# A minibinder against dTDP-4-dehydrorhamnose 3,5-epimerase

The target is dTDP-4-dehydrorhamnose 3,5-epimerase from Flavobacteriales.

Target sequence: MELPGIIEGGKHSDDRGNLFFNRNFDASEIKRIYFIENKDIHFVRGWTGHKIEQRWFTASHGSFIIKLVTLEDFEKSKKEPQIFEFELNSKKLDIIHIPKGYATAIQSKETDSKLLVMADYRLGEINDDYRYPLDYFENL

Starting binder: MADEELRRLIREAARIAEEFAREFGAPPASRLAPQPPTRISRPEYKLDEGGWELEIYVRRSPRTGRLFIIIRVIRIDEEQ

Modelled complex:
């Protein structure tokens, strides 16, 4: 089973401004992009997962807490679920890789945070959306 | 591609987290086993390597008693 990770990027600054870059990211698989803005720092968006599609998250502005749990843990109603938690900021172009088989929960850490989402399938190309309530494991 | 070294560290943390899940989730032989903390104040385990810090927390929901194992991934060289 593939594990999530961070594809570290960078930032270059000079008298023209800033260049945010990521030399370690191969964009050739990306077929869809969109932005997410949560309504406030208290809102948590999730759980949303995919069994076939992969996703890549980067903060274009602000910062986020991104939580991942395997879909297997949801399907088996795991007694002690594992939660991977990443902090993602926009100081450089870091990218979180969400492998297939994970659900995500997304929370903004500060106002005006904007998250770029990239995915390797086109909208509507496959039927691959799995959603669970945020309190799923609490109500087992 | 994600950093292969970081993925290795995350795999190790997940393995250790399973050990904590068994330890804290197992019924005590006498119900005298220590209770896990109800709030996050310190990790149960830390793994530091290559500018990364991975912290493992064990949290029991005060509402339901459900046990959660949290693996936080932190870049410790981000000081700006």
């Amino acid at each position: 089973m593939e594990l999530p990770g961070i594809i570290e990027g960078g930032k270059h600054s000079d008298d023209r401004g800033n260049l945010f870059f990521n030399r370690n990211f191969d964009a050739s698989e990306i077929k869809r992009i969109y932005f997410i803005e949560n309504k406030d720092i208290h809102f948590v968006r999730g759980w949303t997962g995919h069994k076939i599609e992969q996703r890549w998250f980067t903060a274009s502005h602000g910062s986020f807490i991104i939580k991942l749990v395997t879909l297997e843990d949801f399907e088996k109603s795991k007694k002690e679920p594992q939660i991977f938690e990443f902090e993602l900021n926009s100081k450089k172009l870091d990218i979180i890789h969400i492998p297939k088989g994970y659900a995500t929960a997304i929370q903004s850490k500060e106002t005006d945070s904007k998250l770029l989402v990239m995915a390797d399938y086109r909208l509507g190309e496959i039927n691959d959306d799995y959603r669970y309530p945020l309190d799923y494991f609490e109500n087992l | 591609m994600a950093d292969e070294e970081l993925r290795r560290l995350i795999r190790e943390a997940a393995r250790i987290a399973e050990e904590f899940a068994r330890e804290f989730g197992a019924p005590p032989a006498s119900r005298l086993a220590p209770q896990p903390p109800t709030r996050i104040s310190r990790p149960e385990y830390k793994l530091d390597e290559g500018g990364w810090e991975l912290e493992i927390y064990v949290r029991r929901s005060p509402r339901t008693g459900r046990l959660f194992i949290i693996i936080r991934v932190i870049r410790i060289d981000e000081e700006q």

All structures and binding changes described here are computed predictions, not laboratory measurements.

## The first helix and third strand

Under Arg7Met/Phe68Tyr, predicted affinity goes down sharply. In the starting design, the current lead, binder Arg7 forms a salt bridge with target Glu2 and hydrogen bonds to Leu3 and His97. Binder Phe68 lies against target Pro81, Ile83, Phe137 and Glu138. Methionine gives up those polar bonds and tyrosine adds a hydroxyl, but the mutant cannot be placed reliably, so the cause is unclear.

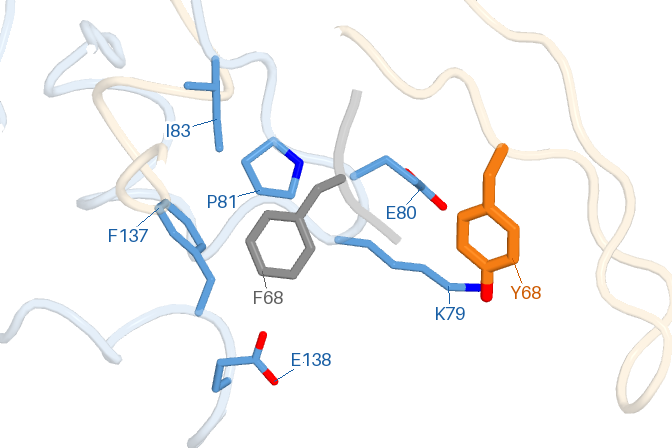
Phe68Tyr overlaid on the earlier pose near target Pro81, Ile83, Phe137 and Glu138, with the old side chain gray, the new one orange and the target blue. Only one of the repeated predictions is pictured each time, with dashes for its possible hydrogen bonds; the text counts only contacts that most of the models share.

Ile10Leu/Ile71Phe/Gln80Tyr brings a large loss in predicted affinity. Binder Ile10 and Ile71 both rest on target Phe84, and Ile71 also pairs backbones with target Ile83 and Glu85. Binder Gln80 has no lasting contact. Reshaping the side chains around that ring may spoil the fit, though no dependable complex emerges to show it.

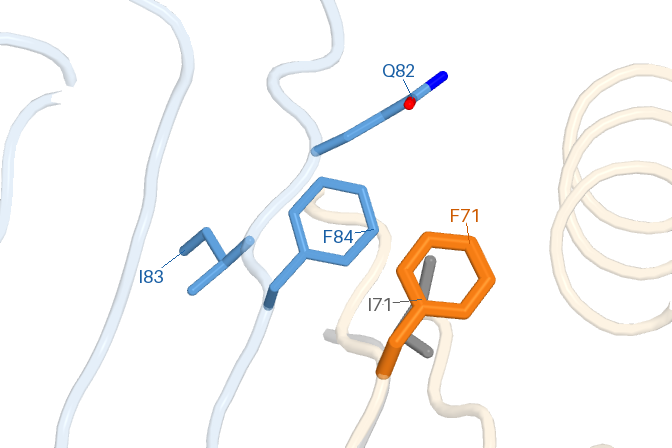
Ile71Phe beside target Gln82, Ile83 and Phe84.

The Thr64Arg/Ile69Ala/Ile70Thr mutant's predicted affinity sinks far below the current lead's, and its placement is uncertain. Binder Thr64 normally touches target Glu138, while Ile70 only grazes the target. Binder Ile69 pairs backbones with target Pro81 and Ile83. Alanine could keep those bonds but favors strands less, one possible reason for the loss.

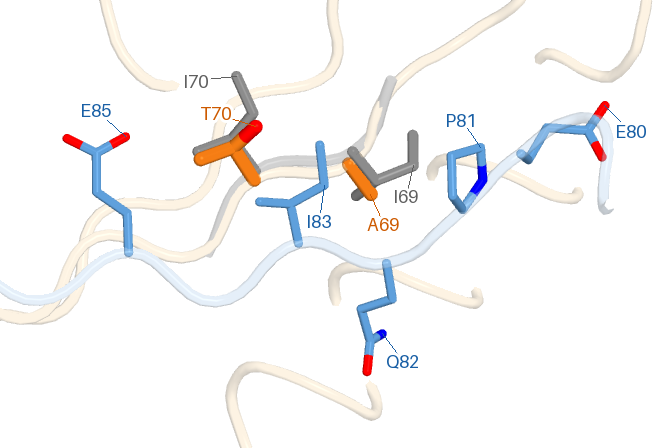
Ile69Ala and Ile70Thr along target Pro81, Gln82, Ile83 and Glu85.

When Ala14Gly/Glu18Gln/Leu67Ala is modelled, the complex is greatly destabilized, with no settled arrangement. In the current lead, binder Ala14 and Glu18 hydrogen-bond to target Gln82, Ala14 touches target Phe84, and Leu67 rests on target Glu80. Glycine may loosen the helix, and both truncations remove nonpolar surface.

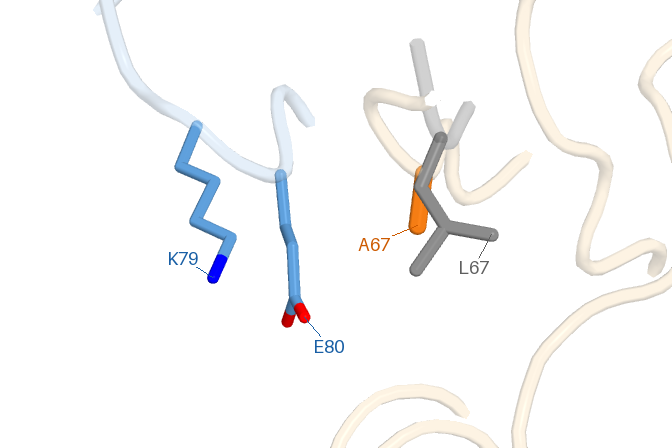
Leu67Ala beside target Lys79 and Glu80.

## The rim of the interface

For Ala2Asn/Ala21His/Glu78Arg, the predicted verdict is a badly impaired binder. His21 keeps alanine's contact with target Glu80, but binder Leu67 loses its own. Asn2 leaves target Gly5, and Arg78 gives up glutamate's hydrogen bond to target Asn89. These losses apparently outweigh the relief of like charges near target Asp94 and Glu8.

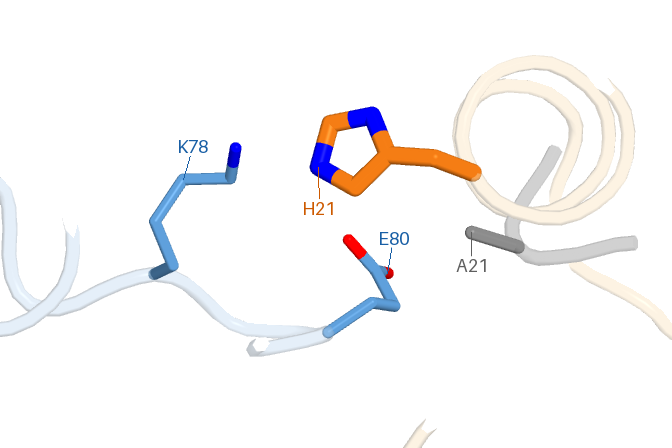
Ala21His near target Lys78 and Glu80.

With Leu6Met/Arg66Asn/Glu78Val, predicted binding deteriorates severely, and the mutant finds no clear position. Binder Leu6 normally covers target Gly5 and Ile6, and Glu78 bonds to target Asn89. Binder Arg66 stretches across target Lys79, Pro81, Phe137 and Leu140, hydrogen-bonding to the backbone there. Asparagine is probably too short to do the same, though its effect is not isolated.

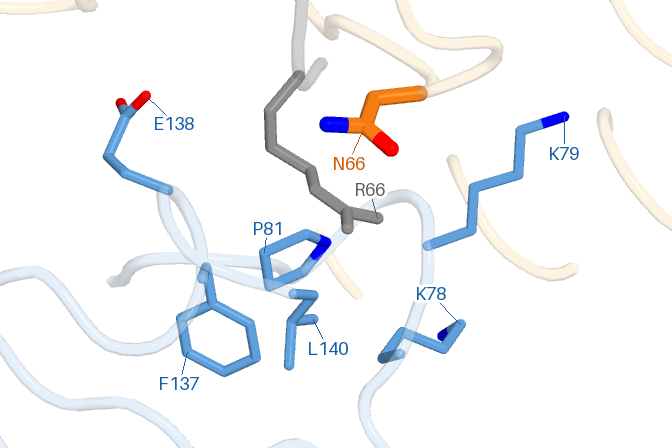
Arg66Asn overlaid on the earlier pose near target Lys79, Pro81, Phe137 and Leu140.

Under Gly25Lys/Thr64Arg, predicted affinity goes down. Lys25 only brushes target Glu80, while Arg64 adds a salt bridge to threonine's contact with target Glu138. However, binder Arg63 loses its hydrogen bond to target Asn139, and Arg66 loses its bond to target Phe137 and its contact with Leu140. The new charge pair may come at its neighbors' expense.

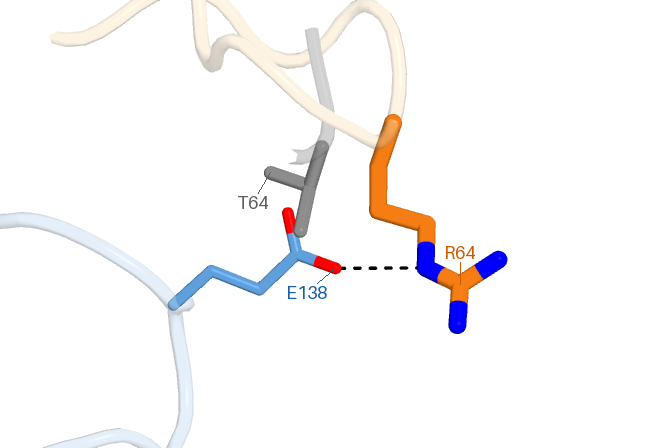
Thr64Arg beside target Glu138.

## The paired strand and its flanks

Arg63Asn/Ile71Glu/Val73Phe yields a large loss in predicted affinity and no trustworthy complex. In the current lead, binder Arg63 bonds to target Asn139, while Ile71 and Val73 sit against target Phe84 and Phe86. A carboxylate suits that nonpolar surface poorly, and a phenyl ring may not fit the space valine fills.

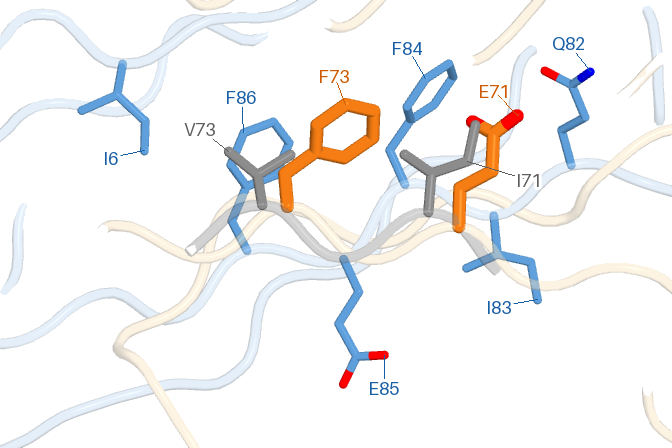
Ile71Glu and Val73Phe overlaid on the earlier pose near target Ile83, Phe84, Glu85 and Phe86.

The Asp3Ser/Arg11Glu/Phe68Tyr mutant's predicted affinity rises above the current lead's. Ser3 removes a negative charge near target Glu8, and Glu11 touches target Leu3 as arginine did. Tyr68 keeps phenylalanine's contacts, reaches target Leu140 and hydrogen-bonds to the backbone of target Glu138. Binder Leu67 and Val73 gain backbone bonds to target Lys79 and Glu87, extending the strand pairing, and Arg63 forms a salt bridge with target Glu138. Binder Arg7 loses its hydrogen bonds, and Ile10 leaves target Phe84.

No single change can claim the gain, especially as Phe68Tyr was also in the first mutant. All three carry forward into the current lead.

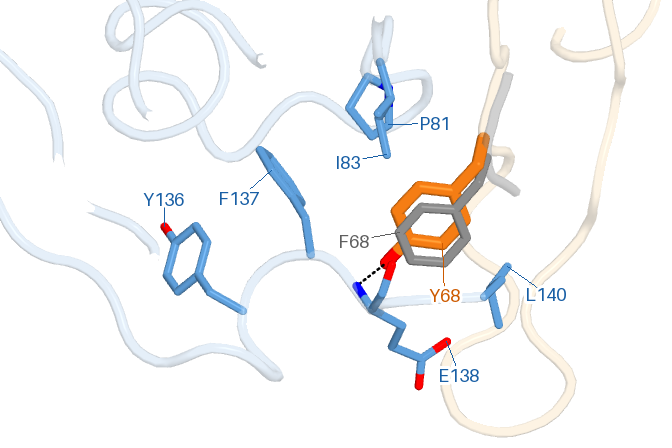
Phe68Tyr among target Pro81, Ile83, Phe137, Glu138 and Leu140.

When Ser3Asn/Glu11Phe/Ile71Arg is modelled, the complex is greatly destabilized and its geometry uncertain. Binder Ser3 normally grazes target Ile6, Glu11 touches target Leu3, and Ile71 rests on target Gln82 and Phe84. Every mutant replacing Ile71, whether with phenylalanine, glutamate or arginine, has fared badly, suggesting a need for a compact nonpolar side chain, although other changes were always present.

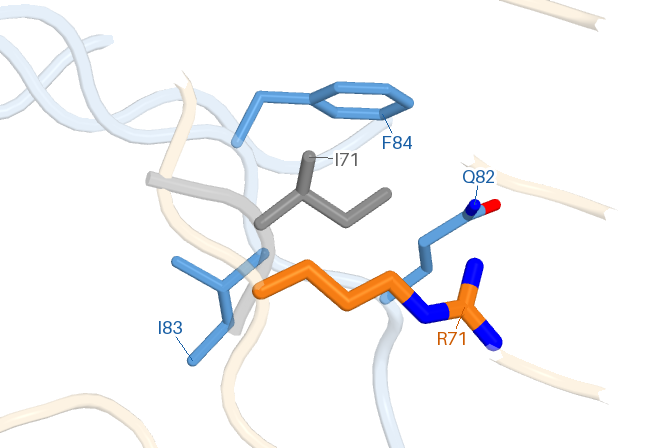
Ile71Arg beside target Gln82, Ile83 and Phe84.

For Met1Gln/Ala17Asn, the predicted verdict is a much weaker binder, with no reliable placement. Binder Met1 only skims target Glu8 and Asn24, whereas Ala17 sits against target Gln82. Asparagine is larger and less suited to a helix, so it may disturb that close approach.

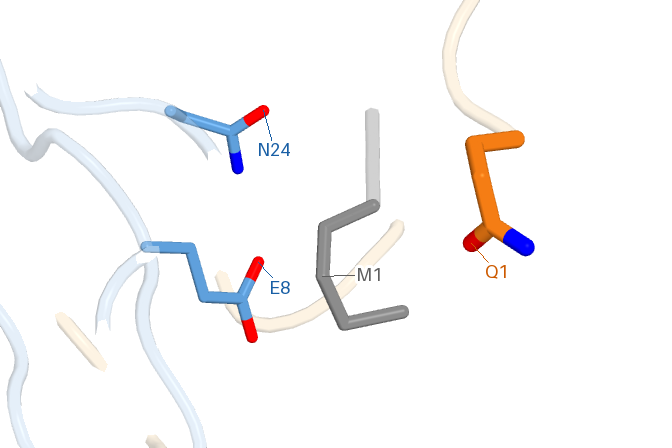
Met1Gln overlaid on the earlier pose near target Glu8 and Asn24.

## The contacts around target Glu80 and Pro81

With Glu18Gln/Ala21Ser/Leu67Ala, predicted binding deteriorates steeply. Gln18 grazes target Gln82 just as glutamate did. Ser21 and Ala67 both loosen from target Glu80, Ala67 loses the backbone bond to target Lys79, and binder Arg66 slips off target Pro81. This end of the paired strand appears to fray.

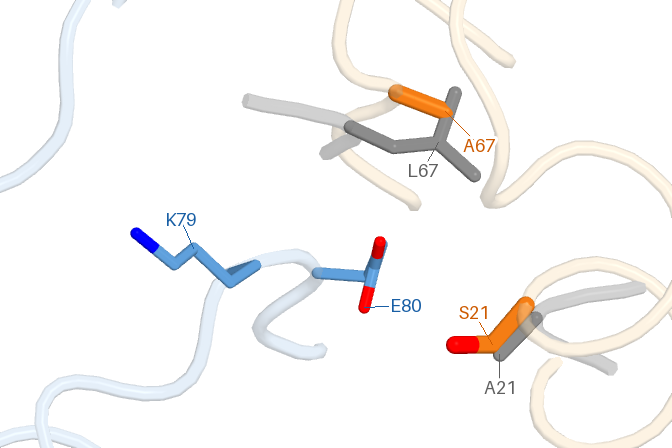
Leu67Ala and Ala21Ser near target Lys79 and Glu80.

Under Arg63Tyr/Tyr68Asp, predicted affinity falls sharply, leaving no credible complex. Tyrosine cannot reproduce binder Arg63's salt bridge with target Glu138. Aspartate replaces the ring that spans target Pro81, Ile83, Phe137 and Leu140 with a short acid near Glu138, probably costing nonpolar contact and adding repulsion.

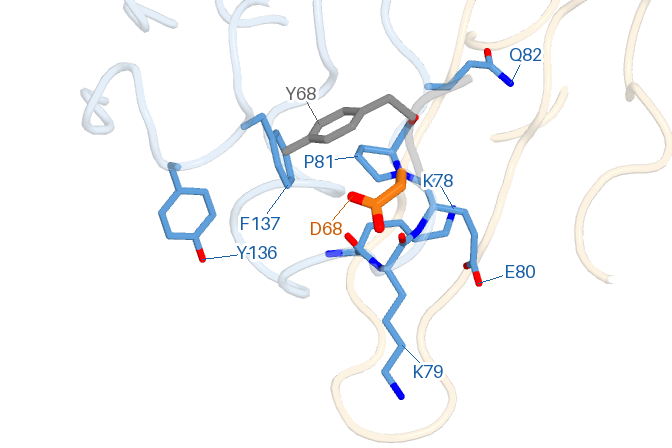
Tyr68Asp overlaid on the earlier pose near target Pro81, Tyr136 and Phe137.

## The nonpolar contacts of helix and strand

Ile10Leu/Leu67Val/Val73Ile brings a loss in predicted affinity. Leu10 touches target Phe84 instead of Leu3 and Phe86. Val67 keeps the backbone bond to target Lys79 but no longer rests on Glu80. Ile73 stays on target Phe86 but loses the backbone bond to Glu87. Even these conservative changes seem to shift the fit.

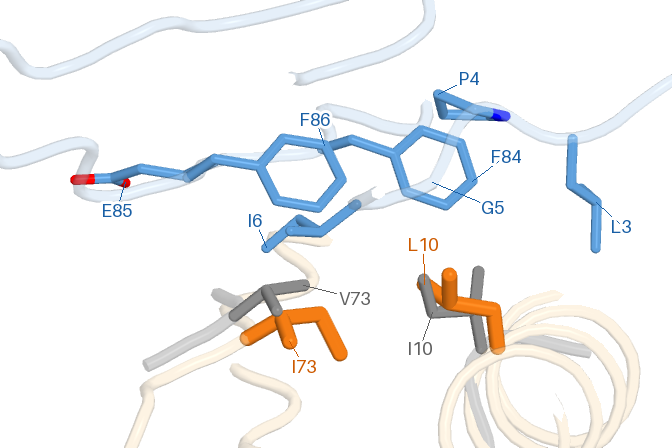
Val73Ile and Ile10Leu near target Leu3, Phe84, Glu85 and Phe86.

The Arg59Met/Ile69Val mutant's predicted affinity sinks far below the current lead's, and its position is unresolved. Binder Arg59 only brushes target Leu140, and valine should be able to keep Ile69's backbone bonds to target Pro81 and Ile83. The contacts do not explain so large a drop.

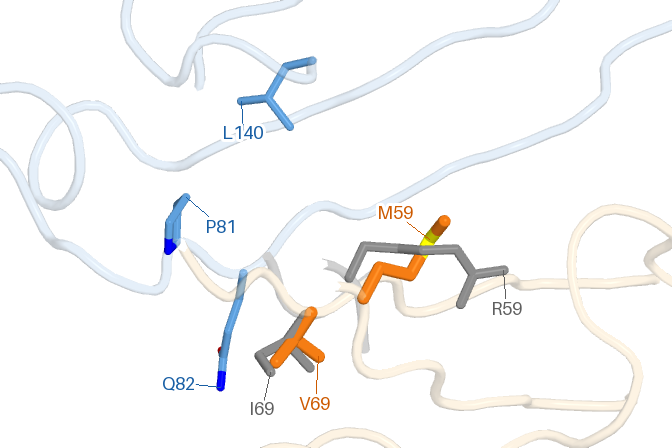
Ile69Val and Arg59Met near target Pro81, Gln82 and Leu140.

When Arg7Met/Ile70Thr is modelled, the complex is stabilized. Binder Arg7 has no lasting contact in the current lead, whereas Met7 lies along target Leu3, Pro4 and Gly5, a surface suited to a flexible nonpolar chain. Thr70, β-branched like isoleucine, settles against target Ile83, and binder Arg75 gains a salt bridge with target Asp94.

Both changes appeared earlier in much weaker predicted binders, so context seems to matter; Arg7, for instance, no longer has polar bonds to give up. The pair carries forward into the current lead.

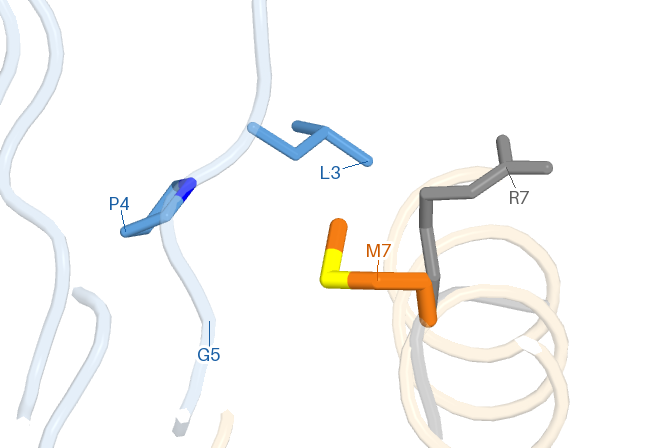
Arg7Met beside target Leu3, Pro4 and Gly5.

For Leu67Val/Val73Ile, the predicted verdict is a roughly equivalent binder, and the current lead stays. Val67 leaves target Glu80 but keeps the bond to Lys79. Ile73 retains both the contact with target Phe86 and the backbone bonds to Glu85 and Glu87. This points to Ile10Leu as the likely liability when the three were combined, although the background has since changed.

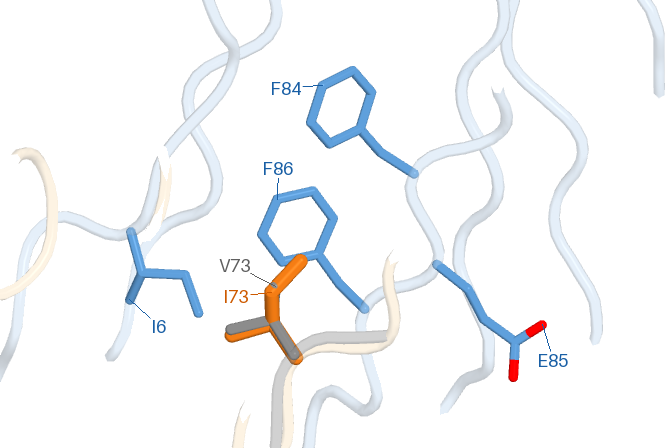
Val73Ile near target Ile6, Phe84, Glu85 and Phe86.

## The whole interface

The best design is Asp3Ser/Arg7Met/Arg11Glu/Phe68Tyr/Ile70Thr, with a confidently modelled interface and better predicted binding than the start.

Final binder: MASEELMRLIEEAARIAEEFAREFGAPPASRLAPQPPTRISRPEYKLDEGGWELEIYVRRSPRTGRLYITIRVIRIDEEQ

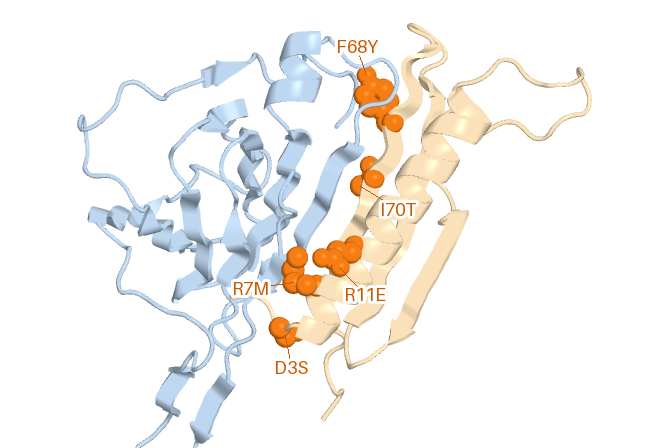
The final complex, with the target pale blue, the binder pale orange and the side chains that differ from the start as orange spheres.

The predictions favor a binder strand whose positions 67, 69, 71 and 73 pair backbones with the target from Lys79 to Glu87. They favor leucine or valine at 67, isoleucine at 69 and 71, and valine or isoleucine at 73, with the last two positions covering target Phe84 and Phe86. Tyr68 and the long Arg66 suit the patch around target Pro81 and Phe137, and Thr70 fits against target Ile83.

On the binder's helix, the predictions favor nonpolar Leu6, Met7 and Ile10 against the target's Leu3 to Ile6 stretch, and small alanines at 14, 17 and 21. At the edges, binder Arg72 and Arg75 complement target Glu85, Glu87, Glu8 and Asp94.

The predictions disfavor charged or aromatic side chains at 71, an acid at 68, shortening 66, alanine within the paired strand, and new salt bridges that displace existing contacts. Because every mutant combines changes, these preferences remain inferences.